# Side-chain recognition between a minibinder and a BolA family protein

The target was a BolA family transcriptional regulator from Betaproteobacteria, and the binder was a helical miniprotein of 93 residues.

Target sequence: MTRRARIEALLQQALNPEFLNVTDDSAAHAGHGGFDAEGSHFRVRIVSARFAGASRLARHRLVYDALASMMHHEIHALVLDCQAPGEALQAGSSDKPETA

Starting binder sequence: MSAEEIAEELILVLDEVMEVVEDLDDAAEIFHIFLPLFESKDKEEAVRRVLERAAKSPVFRKYFKKEMAKGKKLSKEQAERYERVLKLLEAAQ

Co-folded model of the target and the binder:
Amino acid sequence: MTRRARIEALLQQALNPEFLNVTDDSAAHAGHGGFDAEGSHFRVRIVSARFAGASRLARHRLVYDALASMMHHEIHALVLDCQAPGEALQAGSSDKPETA
Amino acid sequence: MSAEEIAEELILVLDEVMEVVEDLDDAAEIFHIFLPLFESKDKEEAVRRVLERAAKSPVFRKYFKKEMAKGKKLSKEQAERYERVLKLLEAAQ
Repeated sequence: MTRRARIEALLQQALNPEFLNVTDDSAAHAGHGGFDAEGSHFRVRIVSARFAGASRLARHRLVYDALASMMHHEIHALVLDCQAPGEALQAGSSDKPETA
Repeated sequence: MSAEEIAEELILVLDEVMEVVEDLDDAAEIFHIFLPLFESKDKEEAVRRVLERAAKSPVFRKYFKKEMAKGKKLSKEQAERYERVLKLLEAAQ
């Protein structure tokens, strides 16, 4: 199972999202040569009712807690877009927003 | 500002800085500087630790200054936030 797929599985389990997209950004940031062919830099777009009424800090903590087993060794950078249902209707937060 | 309010501002800065970081090692360093916000149970200590580490990191300062230098492209809210965070970083040195 790839790191991206493991991130997806962990977030599905912990946060039961209505929408989840995990992108591996590592290749786009210039090829790390050598022995680590797996991605280590990820972007996450997630819509979950668990974020409703939660501060930006609380939302980030929910994600980081869900991914704790992968931090420090498998995830070297993580960029988050965490929204509650209804907030995702401001689709300008992504470059392909028409899908909601 | 409370620790909660400072943490909220630091997360916004992190997100904005990470959008412009292209070097994987730089991104990893910045990411690790901010981890205490998300892993520590003590918000006040986490904020203090992040500010101290960020203030001492040439990598973070490079990208933060790059973002601040976009002044005319920043929203008023972003510019005011960056100014507040800069003062916190200076106080933490």

The site centered on a target helix bearing Arg56, Leu57, His60, Arg61 and Tyr64, with Ser55 just before it. It extended across Met71, His72 and His76 to strand residues His41, Arg43 and Ala77 to Val79, and reached His29. This surface mixed arginines and histidines with nonpolar patches, and the binder met it mainly through its first two helices.

All structures and changes in binding described here were predicted, not measured. Each mutant was made from and compared with the current lead, initially the starting binder.

## Glu39Lys

The likely effect of Glu39Lys was much weaker binding. Glu39, on the binder's second helix, had formed a hydrogen bond with target His72, whereas lysine found no lasting partner. Binder Leu37 and Lys43 also lost their contacts with target Arg61 and Leu57, although binder Asp15 gained a hydrogen bond to target His60. Replacing a hydrogen-bond acceptor with a cation probably suited this basic surface poorly. The starting binder remained the lead.

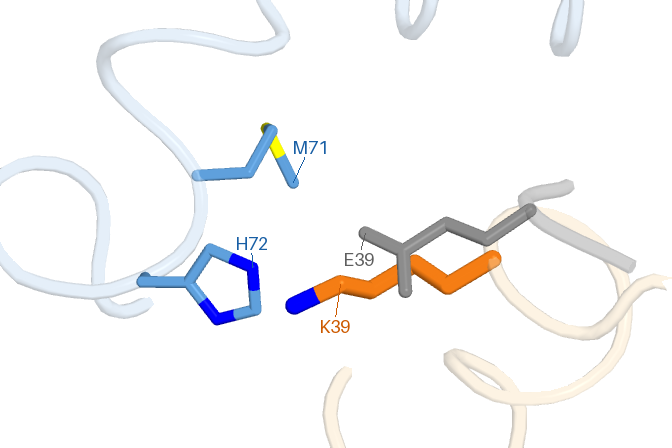
Glu39Lys beside target Met71 and His72, with the old side chain in gray, the new one in orange and target residues in blue. Throughout, dashed lines are the polar contacts of just the one model drawn; the text goes by what most predictions agree on, which may be fewer bonds.

## Leu12Met, Glu19Pro, Leu24Val and Phe38Gln

Adding Leu12Met, Glu19Pro, Leu24Val and Phe38Gln was expected to weaken binding greatly. On the binder's first helix, Leu12 had rested against target Arg56 and Glu19 had paired with target Arg43. On the second, Leu24 had met target His29 and His41, while Phe38 covered target Leu57, His60 and Tyr64.

The mutant could not be placed reliably on the target, so its contacts were unknown. Proline may have distorted the helix, and glutamine gave up a broad nonpolar face, but no single substitution could be blamed. None was retained.

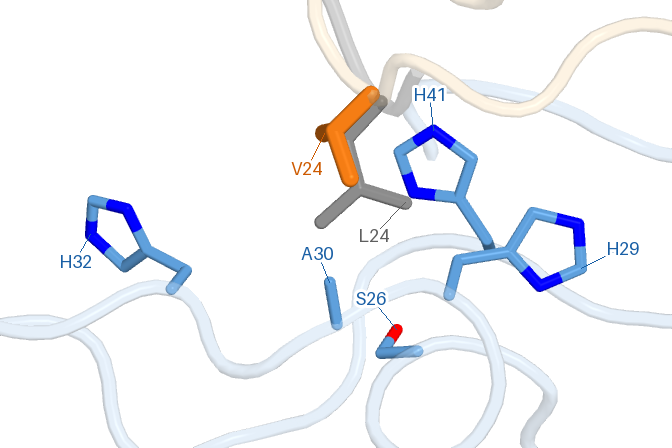
Leu24Val, overlaid on the earlier design's pose, near target Ser26, His29, Ala30, His32 and His41.

## Lys43Leu

Under Lys43Leu, the predicted affinity moved upward. At this position on the binder's third helix, both side chains lay against target Leu57. Leucine offered a nonpolar partner and removed a positive charge near target Arg61, so relief of repulsion was a plausible cause. This mutant became the current lead.

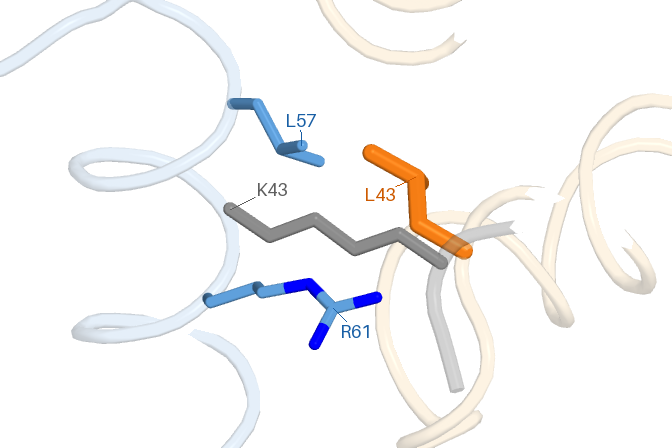
Lys43Leu with target Leu57 and Arg61.

## Glu8Lys, Asp23Ser, Ala27Val and Leu35Lys

In the mutant combining Glu8Lys, Asp23Ser, Ala27Val and Leu35Lys, the binder's modelled hold on the target was weaker. Glu8, on the first helix, had made hydrogen bonds to target Ser55 and the backbone of Arg56 and Leu57, and lysine kept none of them. On the second helix, Leu35Lys exchanged contact with target Tyr64 for contact with Met71 and a hydrogen bond to its backbone.

Ser23, in a binder loop, lost a glancing contact with target His32, and binder Val27 remained marginal to the interface. The lost hydrogen bonds and added positive charge were plausible causes, though the effects were not separable. The set was discarded.

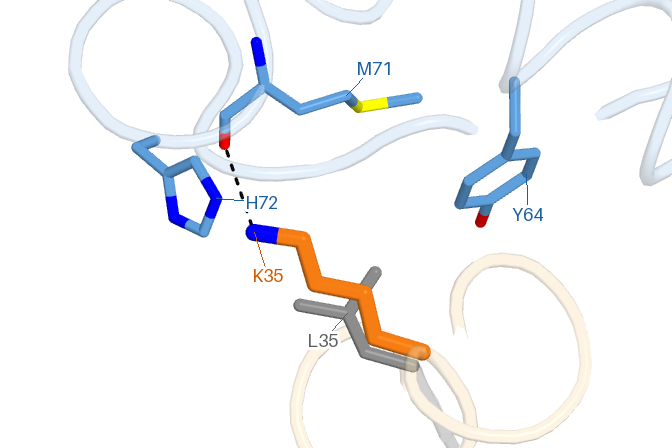
Leu35Lys with target Tyr64, Met71 and His72.

## Phe31His

Tighter binding was computed for Phe31His. On the binder's second helix, phenylalanine had nestled among target Tyr64, His76, Ala77 and Leu78. Histidine kept those neighbors and added hydrogen bonds to Tyr64 and the His76 backbone, while binder Leu35 gained contact with target Met71. The polar ring appeared to suit a pocket with polar edges, at least in this background. Phe31His joined Lys43Leu in the current lead.

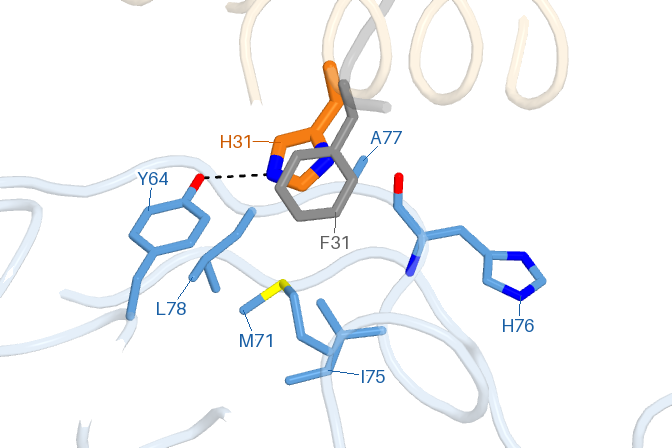
Phe31His among target Tyr64, Met71, Ile75, His76, Ala77 and Leu78.

## Leu12Tyr

The likely effect of Leu12Tyr was binding neither much stronger nor much weaker. Tyrosine leaned from the first helix onto target Arg56, as leucine had. Binder Asp15 gained a salt bridge to that arginine and a hydrogen bond to target His60. However, binder Arg81 came near the like-charged Arg56, and binder His31 lost its hydrogen bond to target His76 and its contact with Leu78. These changes may have cancelled out, and the lead was unchanged.

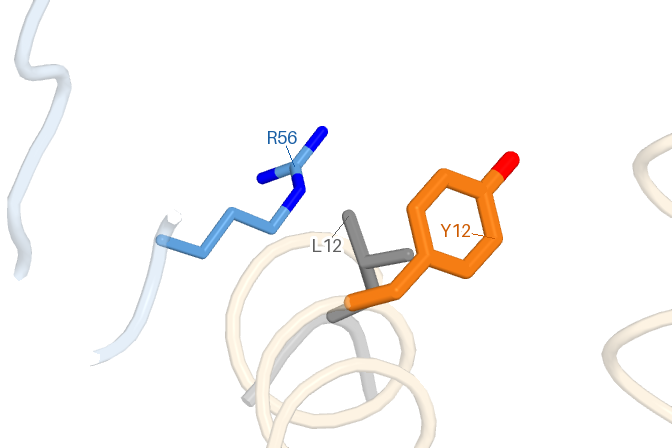
Leu12Tyr beside target Arg56.

## Ile11Val, Leu12Tyr, Glu16Asp and Val20Ile

Adding Ile11Val, Leu12Tyr, Glu16Asp and Val20Ile, all on the binder's first helix, was expected to tighten binding. Val11 kept isoleucine's contacts with target Arg56, Leu57 and His60, and Tyr12 stayed against Arg56. Binder positions 16 and 20 had no persistent target contact before or after.

Binder Ala7 now reached target Leu57, and Asp15 again engaged target Arg56 and His60. The hydrogen bonds from binder Glu8 to target Ser55 and from binder His31 to target His76 disappeared, as did a contact between binder Leu24 and target Ser26. The helix may have settled differently, although the Asp15 contacts had brought no net gain with Leu12Tyr alone. All four substitutions passed into the current lead.

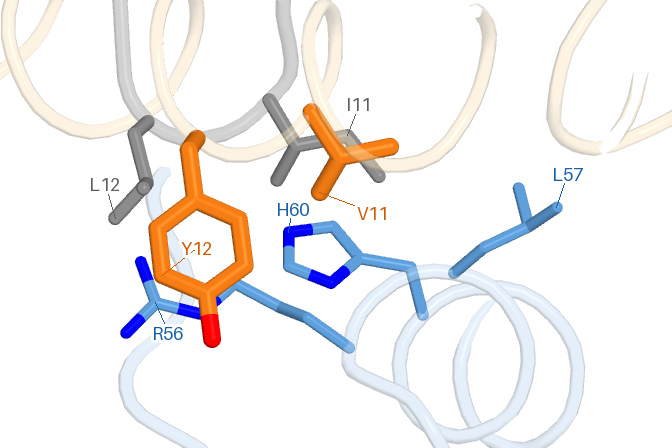
Ile11Val and Leu12Tyr with target Arg56, Leu57 and His60.

## Glu19Lys

Under Glu19Lys, the predicted affinity hardly moved. The salt bridge from the binder's first helix to target Arg43 was lost, and lysine formed nothing durable in its place. Surface salt bridges often yield little because water solvates the separated charges well, which may have applied here. The lead kept Glu19.

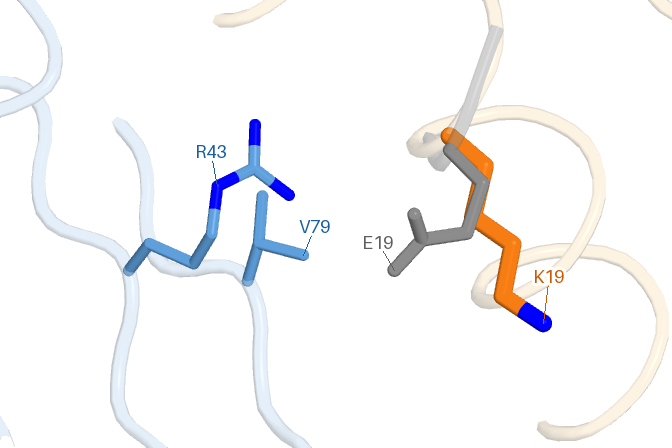
Glu19Lys near target Arg43 and Val79.

## His31Phe

In the His31Phe mutant, the binder's modelled hold was essentially unchanged. Restoring phenylalanine removed the hydrogen bond to target Tyr64 and recovered contact with Leu78. Binder Ala7, Ala28 and Leu35 lost contact with target Leu57, His76 and Met71, respectively.

Histidine's earlier advantage thus seemed to depend on context, perhaps because its bond to the His76 backbone was already absent from the current lead. His31 was retained.

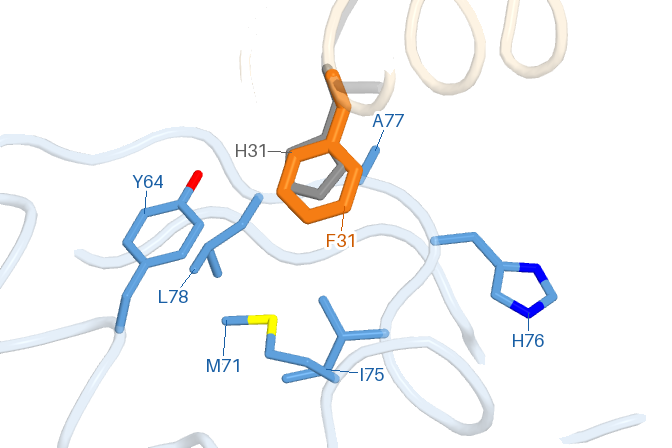
His31Phe among target Tyr64, Met71, Ile75, His76, Ala77 and Leu78.

## Glu8Tyr

Weaker binding was computed for Glu8Tyr. Tyrosine lay against target Ser55 and Leu57 but lacked glutamate's hydrogen bonds to the backbone of Arg56 and Leu57. Binder Ala7 also parted from Leu57. The first turn of a helix exposes backbone NH groups that a carboxylate can cap, and the aromatic ring probably could not replace that interaction. Glu8 stayed in the lead.

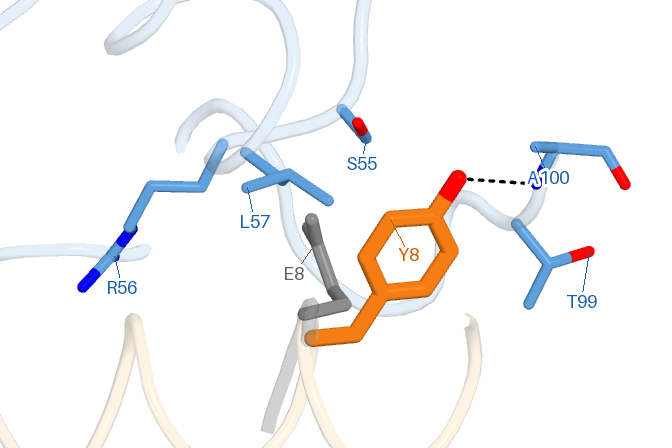
Glu8Tyr with target Ser55, Arg56, Leu57, Thr99 and Ala100.

## Leu37Met

The likely effect of Leu37Met was no appreciable change in binding. This residue of the binder's second helix formed a hydrogen bond to target Arg61 through its backbone, which methionine supplied as well as leucine. That probably explained the tolerance. The substitution was not carried forward.

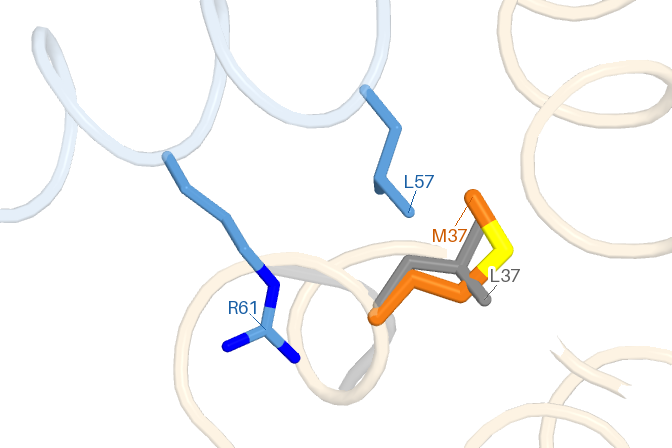
Leu37Met near target Leu57 and Arg61.

## Leu43Val

Adding Leu43Val was expected to make little difference to binding. The shorter side chain no longer reached target Leu57 and only grazed Arg61, and binder Ala7 also lost Leu57. Since these contacts proved dispensable, the earlier gain from Lys43Leu more plausibly came from removing lysine than from any special fit of leucine. The lead kept Leu43.

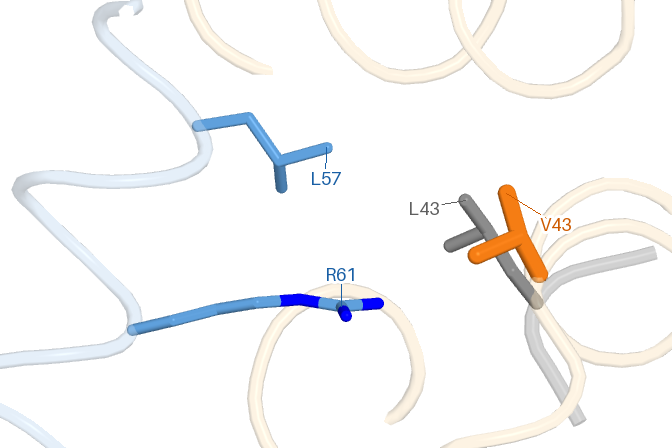
Leu43Val with target Leu57 and Arg61.

## Val11Ile

Under Val11Ile, the predicted affinity moved downward. Both side chains touched target Arg56, Leu57 and His60. With isoleucine, binder Glu8 and His31 regained their hydrogen bonds to target Ser55 and His76, while binder Ala7 and Ala28 lost contact with target Leu57 and His76.

This reversal isolated Val11 as a contributor to the current lead, where it remained. An extra carbon may have crowded the interface, but the contacts alone did not explain the result, since His31Phe had lost the same alanine contacts without penalty.

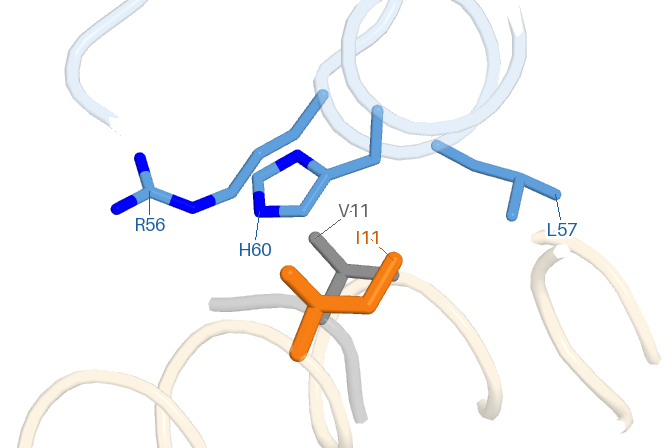
Val11Ile with target Arg56, Leu57 and His60.

## Leu74Asn

In the Leu74Asn mutant, the modelled hold on the target was about the same. Neither residue at this binder loop position engaged the target persistently, which probably made its polarity unimportant. Binder Leu24 regained contact with target Ser26 without evident benefit, and the substitution was set aside.

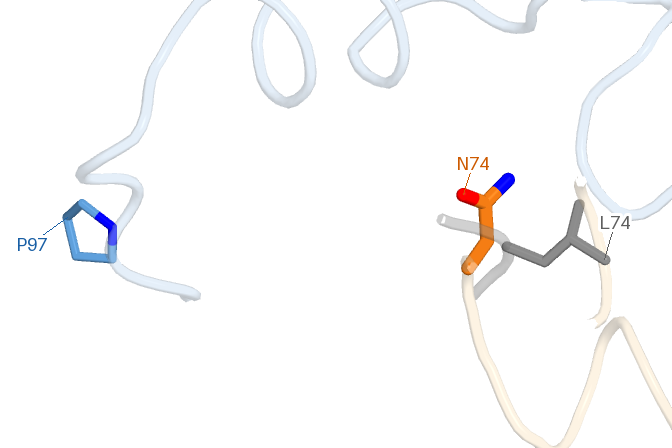
Leu74Asn with target Pro97.

## Ser40Gly

Essentially unaltered binding was computed for Ser40Gly. In the loop after the binder's second helix, glycine preserved the backbone hydrogen bond to target Arg61, suggesting that the serine side chain added little. Binder Ala7 lost contact with target Leu57 at no apparent cost. Ser40 was retained.

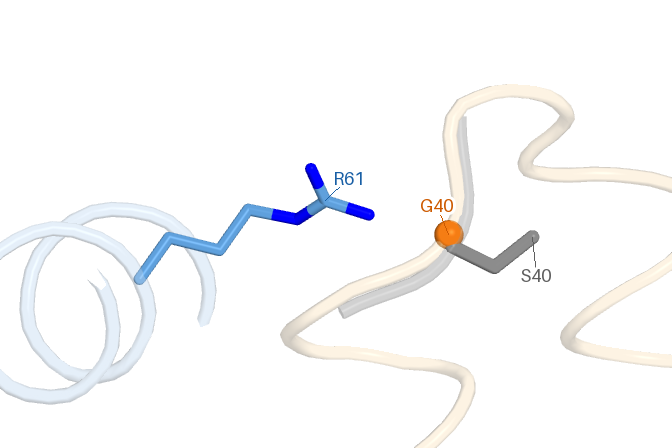
Ser40Gly beside target Arg61.

## Glu19Tyr

The likely effect of Glu19Tyr was binding of similar strength. Tyrosine gave up the salt bridge to target Arg43 and found no stable partner. Elsewhere, binder His31 gained target Leu78 and binder Ala7 lost target Leu57. Together with Glu19Lys, this suggested that the salt bridge contributed little. The lead was unchanged.

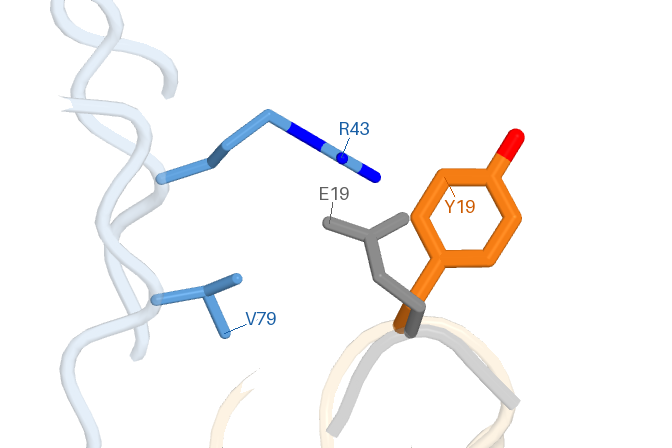
Glu19Tyr near target Arg43 and Val79.

## Tyr12Ala

Adding Tyr12Ala was expected to leave binding much as it was. Even alanine touched target Arg56, so the aromatic ring appeared unnecessary. Binder Glu8 traded its close packing with target Ser55 and Arg56 for a hydrogen bond to Ser55 and contact with Leu57, which binder Ala7 no longer reached. The lead kept Tyr12.

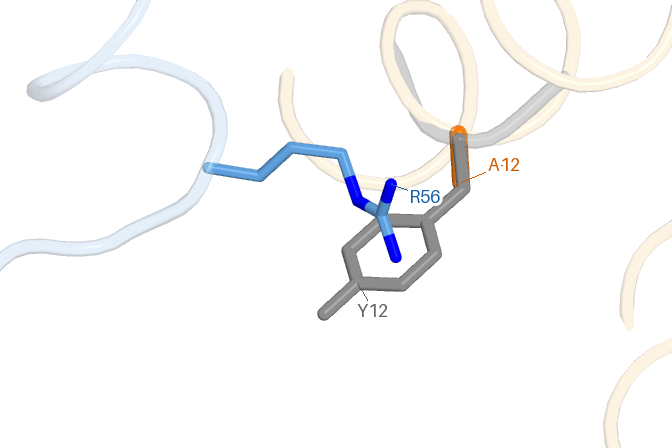
Tyr12Ala beside target Arg56.

## Lys72Asn

Under Lys72Asn, the predicted affinity stayed roughly level. This binder loop position had no enduring target contact with either side chain, and only the contact of binder Ala7 with target Leu57 was lost. Removing a positive charge outside the interface apparently offered little, and the substitution was not adopted.

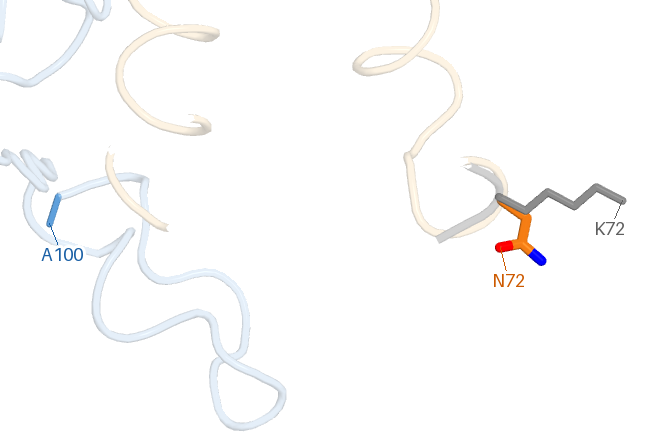
Lys72Asn with target Ala100.

## The final binder

The best design carried Ile11Val, Leu12Tyr, Glu16Asp, Val20Ile, Phe31His and Lys43Leu. It was predicted to bind far better than the starting binder, and its interface was modelled with confidence.

Final binder sequence: MSAEEIAEELVYVLDDVMEIVEDLDDAAEIHHIFLPLFESKDLEEAVRRVLERAAKSPVFRKYFKKEMAKGKKLSKEQAERYERVLKLLEAAQ

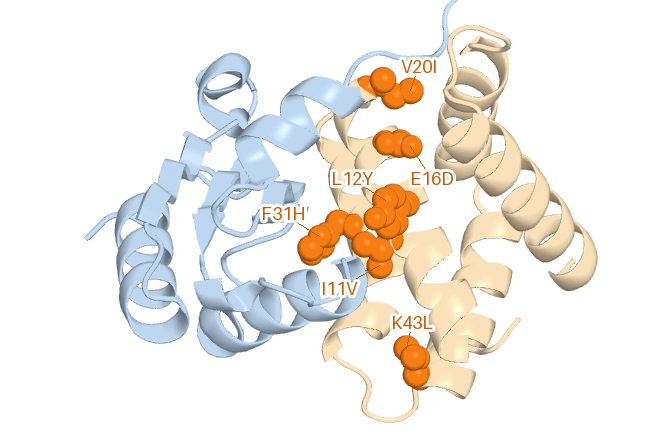
The whole final complex, with the target in pale blue, the binder in pale orange and side chains that differ from the start as orange spheres.

## What the target favored

The predictions favored glutamate at binder position 8, capping the target helix at Arg56 and Leu57, and at position 39, facing target His72. They preferred valine to isoleucine at binder position 11, and an uncharged aliphatic residue to lysine at position 43. At position 31, either histidine or phenylalanine served against target Tyr64 and His76, with histidine ahead only in the earlier background.

Binder Leu24, Leu35 and Phe38 supplied nonpolar contacts, and Asp15 paired with target Arg56 and His60, although none was tested alone. Binder positions 12 and 19, the backbone contacts at 37 and 40, and loop positions 72 and 74 tolerated the single substitutions tried.

The predictions argued against lysine at binder positions 39 and 43 and against losing the carboxylate at position 8. More tentatively, because these changes came only in combinations, they discouraged proline within the first helix and polar replacements for Leu35 and Phe38.